The starting design is a 63-residue helical minibinder that lies against a rhodanese domain-containing protein from Selenomonas.

Target sequence: MNLLRIPILLLLILLNFNATSAEQSQQKEQVEYSFITLKEYLNAPDAVQVIDVRSEQSRERNKKEVAGEIWINPYKKKPLDDFIAQQDKSKAYMIFCSCPDDGYSIRAAQILFQNGFTNVKVLKDAAKHIEKGRLPMVDMKGEKA

Starting binder sequence: MIEKIKKAIKKLKHLINALEDYAEAIKVNQENPGDKYYPDLAQIYKNHVLIYEKELIEALEEL

Here is the predicted structure of the unmutated complex.
Amino acid sequence: MNLLRIPILLLLILLNFNATSAEQSQQKEQVEYSFITLKEYLNAPDAVQVIDVRSEQSRERNKKEVAGEIWINPYKKKPLDDFIAQQDKSKAYMIFCSCPDDGYSIRAAQILFQNGFTNVKVLKDAAKHIEKGRLPMVDMKGEKA
Amino acid sequence: MIEKIKKAIKKLKHLINALEDYAEAIKVNQENPGDKYYPDLAQIYKNHVLIYEKELIEALEEL
């Protein structure tokens, strides 16, 4: 009785291995972000809506913004929630931060894709471009209305 | 030599700024447990501190 059950359990284990391998080889459809270089952005700056995800302190230290940007304060939930609820999800966006590894721009882009945005790019190496004055920016207005 | 000192001072300023941002990120995560959008905000900004700490050490080694 027990001897007959052992081969069945081994067969079930082998079937689970095969099913696991098939599931591992099967890619889920995921919407992923991509990078955009500064050169690509500068070639057609009006082709994207710029999203600034720098902290409030980072913006105050720099005192500059990209003309026409939408700022999403990373320390508050409401700005991101409002952006997701209100913005055209098929529009082209470019996200930048002052992160040395682009890390928060990447996270914000992932969140947007998880919420149905289909054309979101991350400006690669944005912190360096900002520091070297290569990203076109304007002085921030003195006060947030 | 003066240019190497200026570089080290700039790296120190980057690190100080990253520490300020990290401190705020820790506070935000503590005040918003279970935030579905920013569960690792503090870790993201900790990575910035680690990067700038390394860059400062490298700049000091060039002096």

The structures and binding effects described here all come from computation, not from measurement.

On the binder's first helix, E20 and D21 form salt bridges with target R61, while E24 and V28 rest on target Y75. The second helix lays Y37, Y38, L41 and I44 along the target helix bearing Y104 and R107, then brings H48, I51 and Y52 to the loop around target P100. Every change below is made in the binder, and each mutant is compared with the incumbent, the best design so far.

The first mutant, E24->D, shortens a glutamate that lies against target Y75. Here's what it does in the prediction: it lowers affinity. The aspartate still touches Y75 and adds a hydrogen bond to target Q57, but the shorter chain may cover the ring less well. The starting design remains the incumbent.

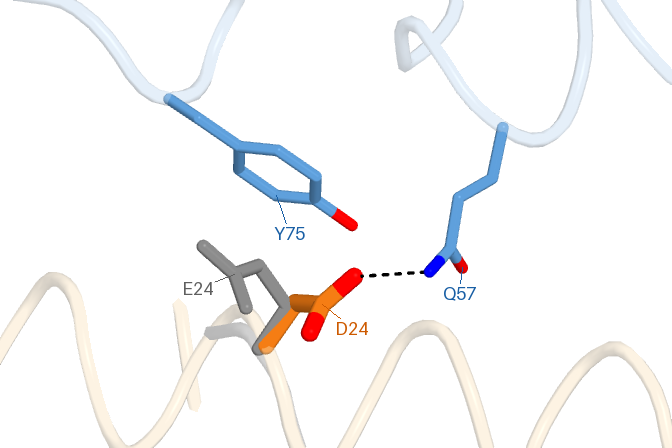
E24->D beside target Q57 and Y75, with the old side chain gray, the new one orange and target residues blue. Throughout, dashed lines are the polar contacts of just the one model drawn; some don't hold up in repeat predictions, and the text doesn't count them.

Y45->L replaces a second-helix tyrosine that also packs against target Y75. For this variant, predicted binding deteriorates sharply. Leucine reaches target Y75 and Y104, but binder D21 loses its hydrogen bond to target S55, and binder V28 leaves Y75. The large ring may be needed to seat both helices, so tyrosine stays.

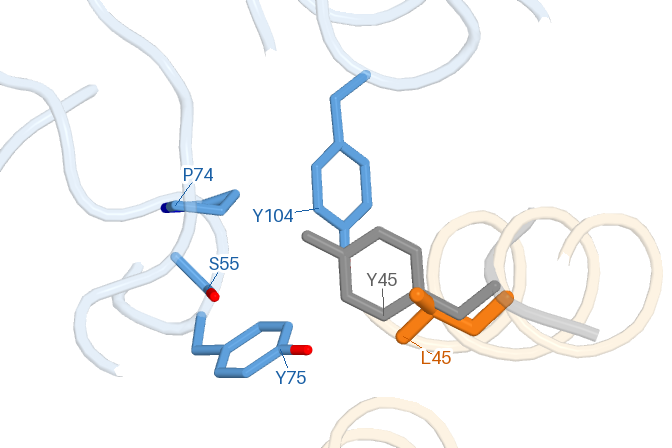
Y45->L with target S55, P74, Y75 and Y104.

D21->W swaps out an aspartate that pairs with target R61 and hydrogen-bonds to target S55 and the Y75 backbone. My guess from the modelling is that it greatly weakens binding. The mutant cannot be placed reliably on the target, so there are no new contacts to read. Plausibly a bulky, uncharged ring cannot substitute in this polar network. The change is dropped.

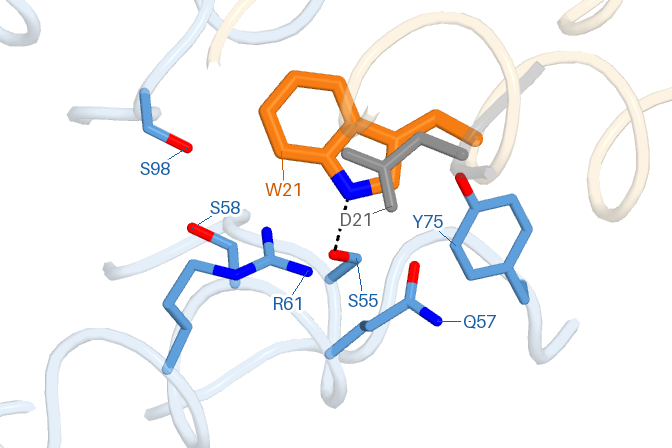
D21->W near target S55, R61 and Y75.

N17->D puts a charge on a first-helix residue that leans on target R61. Here's its computed effect: affinity stays about the same. The aspartate gains a salt bridge, which perhaps adds little because R61 already has acidic partners. The incumbent stands.

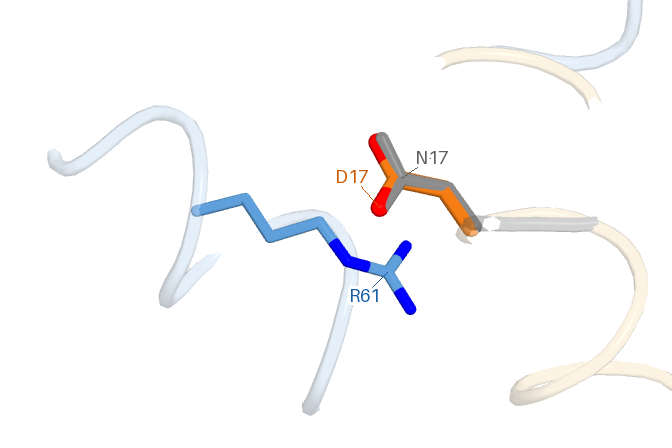
N17->D beside target R61, with the old binder overlaid on the new pose.

L15->F enlarges a first-helix residue that has no consistent contact with the target. Binding, as modelled, probably improves. The phenylalanine makes no lasting contact either, but binder Y37 leaves target L80, packs against target Y104, and hydrogen-bonds to both Y104 and the target P74 backbone. The effect looks indirect, perhaps through altered packing between the binder's helices. This mutant becomes the incumbent.

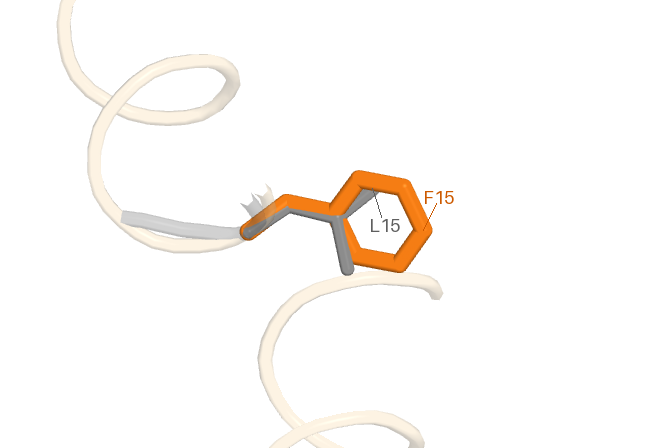
L15->F, with no target residue near enough to draw.

N17->Y sets a large ring where asparagine touches target R61. I expect that it weakens binding. Tyrosine still meets R61, and binder Y38 gains a hydrogen bond to the target K76 backbone, but binder D21 loses target S55 and binder Y37 loses its new hydrogen bonds. Since the similarly sized aspartate is tolerated here, bulk may be shifting the pose. Asparagine stays.

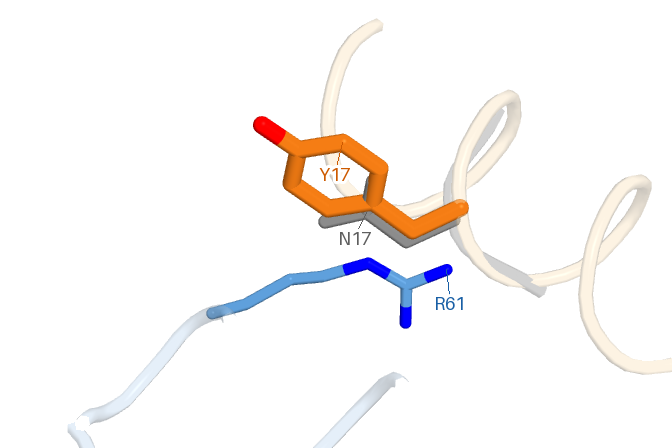
N17->Y beside target R61, with the old binder overlaid on the new pose.

H48->S shrinks a histidine that sits against target C99 and P100 and hydrogen-bonds to target D101. Here's what the change is predicted to do: it raises affinity. Serine touches only P100, while binder Y45 now reaches target S55 and C99. The smaller residue may let the helix settle closer, which could be worth more than the lost hydrogen bond. The new incumbent carries L15->F and H48->S.

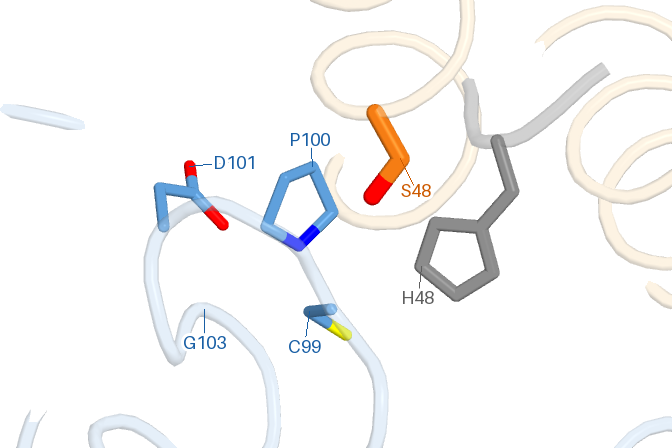
H48->S with target C99, P100, D101 and G103.

Y52->R alters another residue resting on target P100. Predicted binding persists essentially unchanged. Arginine keeps that contact, presumably because its long aliphatic stem can lie against proline much as a ring does. The incumbent is retained.

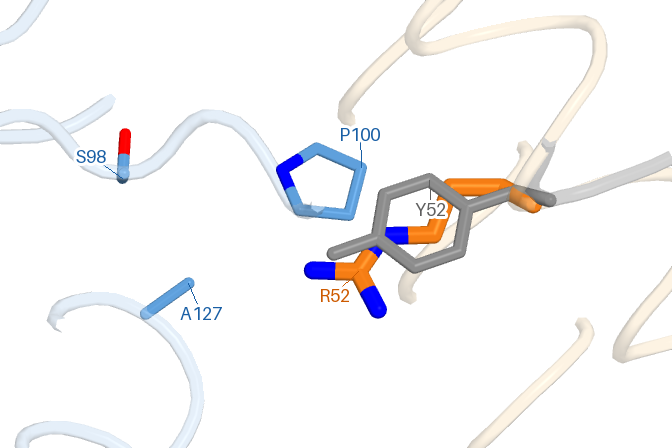
Y52->R near target S98, P100 and A127.

I44->N makes a polar residue of an isoleucine nestled against target G103, Y104 and R107. My guess from the prediction is that binding is left about the same. Asparagine packs against Y104 alone and hydrogen-bonds to its backbone, which may offset the lost nonpolar contact. Isoleucine is kept.

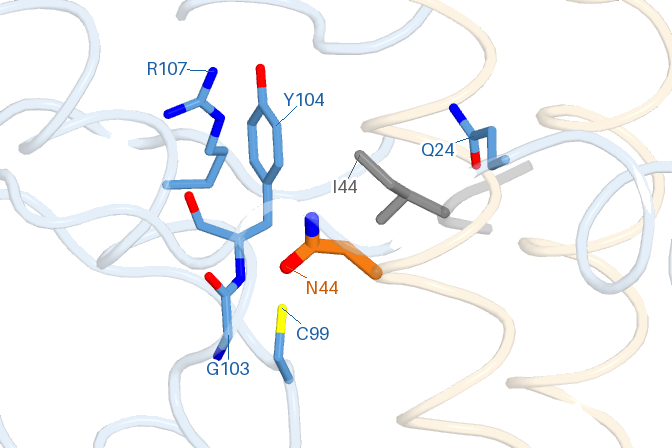
I44->N with target G103, Y104 and R107.

E20->W + L41->V changes both helices: E20 pairs with target R61, and L41 sits among target P74, Y75 and Y104. Here's what the pair does to computed affinity: very little. Tryptophan gives up the salt bridge and just grazes target Q57, while valine retains only Y104. Both losses seem tolerable, though this mutant cannot separate their effects. Neither change is adopted.

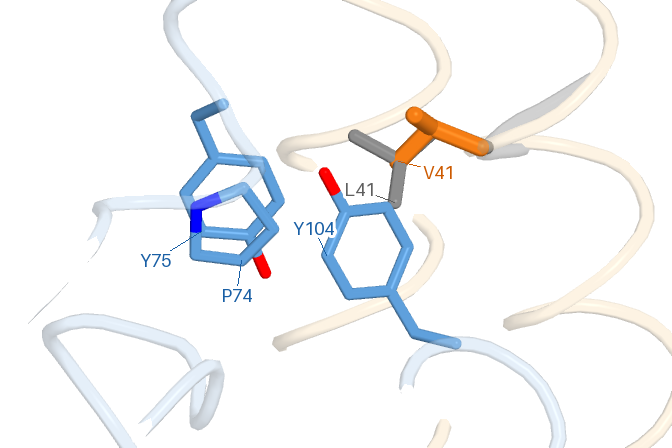
L41->V, from the double mutant, with target P74, Y75 and Y104.

E20->L alone replaces the glutamate paired with target R61. For this variant, modelled binding probably holds steady. Leucine merely brushes target Q57, so the salt bridge appears dispensable, perhaps because binder D21 still engages the arginine. The incumbent stays.

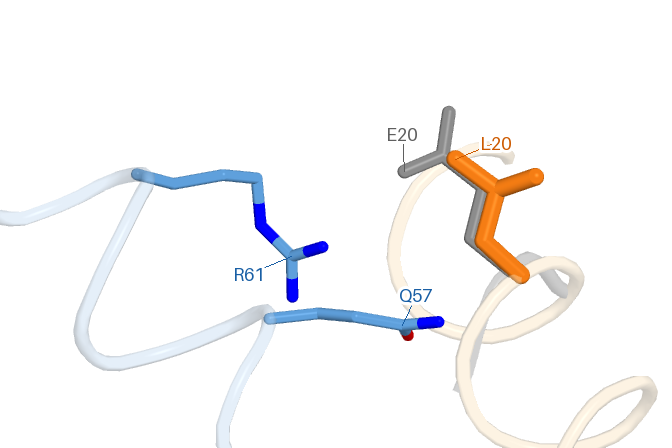
E20->L near target Q57 and R61.

Y38->F removes the hydroxyl from a tyrosine that, in the incumbent, lies against target K77 and hydrogen-bonds to its backbone. I expect binding to be much as before. Phenylalanine spreads across target Y75, K76 and K77, and this packing may make up for the missing bond. The change is not carried forward.

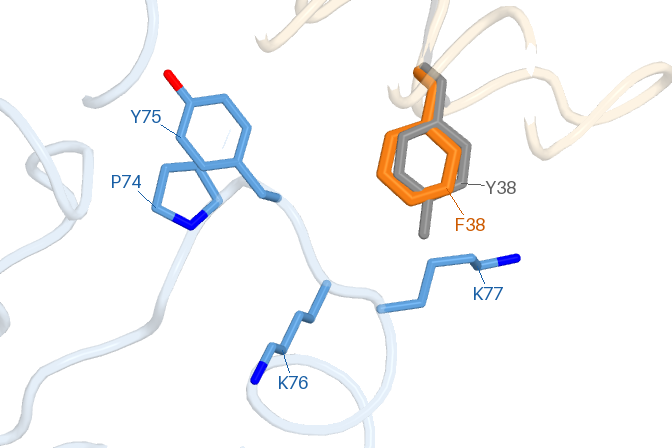
Y38->F with target P74, Y75, K76 and K77, the old binder overlaid on the new pose.

L41->F enlarges the leucine lodged among target P74, Y75 and Y104. Here's the predicted effect: affinity falls steeply. The ring keeps Y104 but leaves P74 and Y75 for target R107 and I111, and binder Y45 loses target S55. Valine gives up those same contacts in a tolerated double mutant, so excess bulk is the likelier cause. Leucine stays.

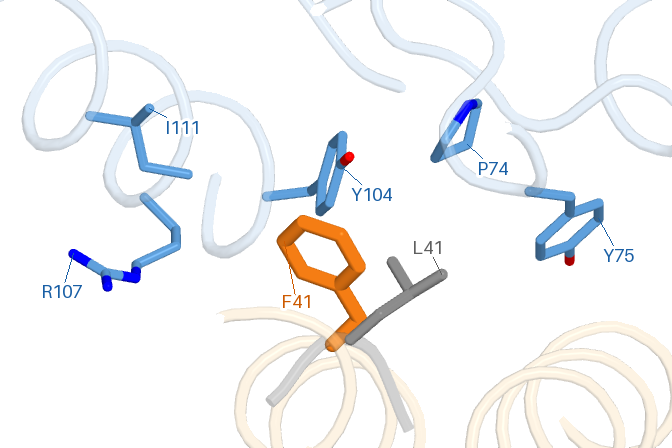
L41->F with target P74, Y75, Y104, R107 and I111.

L50->R adds charge at a second-helix position with no regular target partner. Computed binding remains about level. Arginine finds no partner either, which probably explains the indifference, and the incumbent stands.

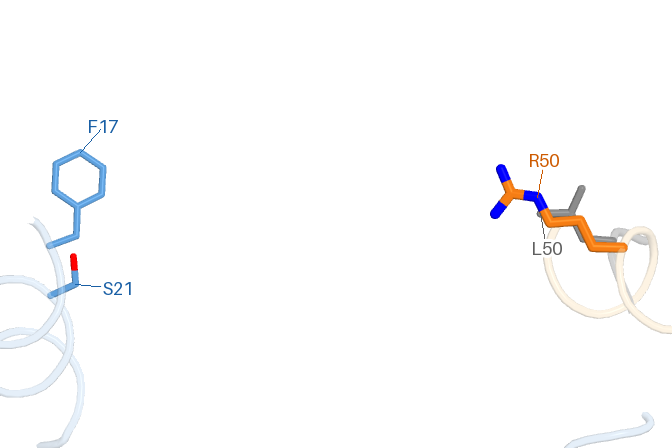
L50->R with target F17 and S21.

L50->H tries a polar ring in place of the same noncontacting leucine. My guess from the model is that it leaves binding unchanged. Histidine also makes no stable contact, suggesting that this position lies outside the working interface. Leucine is retained.

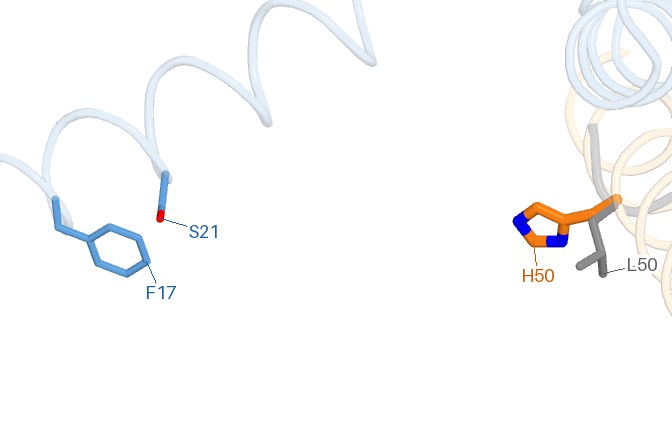
L50->H with target F17 and S21.

P39->I + Y52->R replaces a proline early in the second helix, which has no steady hold on the target, along with the tyrosine on target P100. Here's what the pair is predicted to do: it raises affinity. Isoleucine forms no lasting contact and arginine stays on P100. Binder K36 also comes near the like-charged target R107, so the contacts do not explain the gain. Because Y52->R alone is neutral on the same incumbent, P39->I is implicated, by itself or in combination, perhaps through a more regular helix. Both changes join the incumbent.

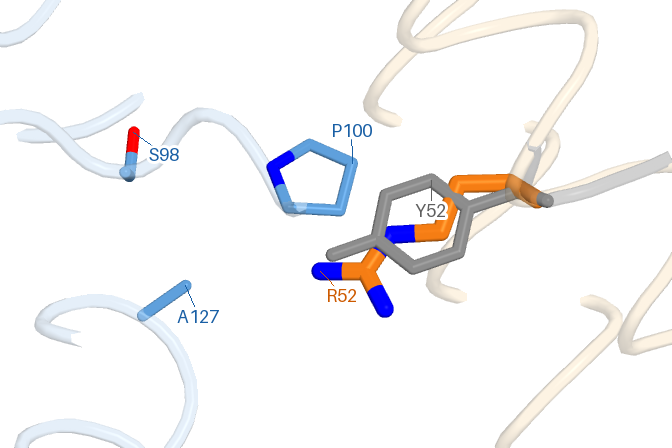
Y52->R, from the double mutant, near target S98, P100 and A127.

E24->F puts a ring in place of the glutamate lying on target Y75. Modelled binding probably stays about where it is. Phenylalanine packs against target Q57 and Y75. Taken with the poorer aspartate, this suggests that reach matters more here than charge. The incumbent holds.

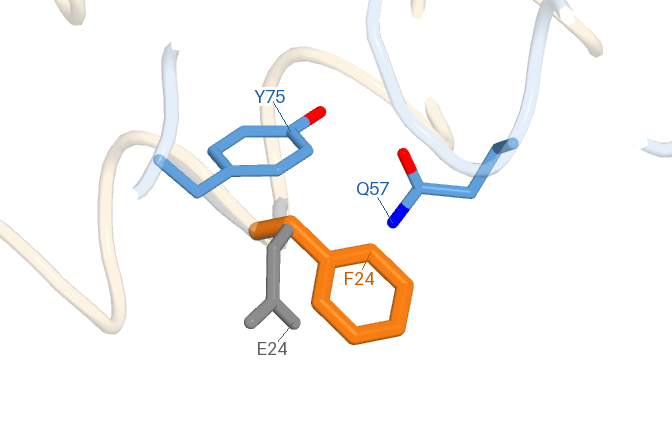
E24->F with target Q57 and Y75, the old binder overlaid on the new pose.

The best design overall carries L15->F + P39->I + H48->S + Y52->R. It is predicted to bind far better than the start, and its interface is modelled with confidence.

Final binder sequence: MIEKIKKAIKKLKHFINALEDYAEAIKVNQENPGDKYYIDLAQIYKNSVLIREKELIEALEEL

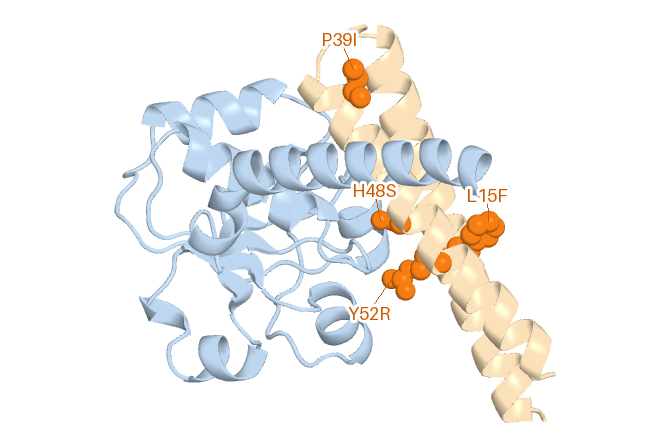
The final complex, with the target pale blue, the binder pale orange and the side chains that differ from the start as orange spheres.

The predictions favor a binder that meets target S55, R61 and Y75 with a small acid at position 21, and covers target Y75 with tyrosine at 45. They favor a modest aliphatic residue at 41 against target Y104, a small residue at 48 beside target P100, and a side chain longer than aspartate at 24. Binder Y37 and D40 also engage target Y104 and R107, though neither is varied. Away from the contact surface, phenylalanine is preferred at 15, as is isoleucine at 39 when paired with arginine at 52.

Binder positions 20, 38, 44, 50 and 52 tolerate the substitutions tried, and an added hydrogen bond or salt bridge is no guarantee of better predicted binding. The changes to avoid are bulky rings at 17, 21 and 41, aspartate at 24, and leucine in place of the tyrosine at 45.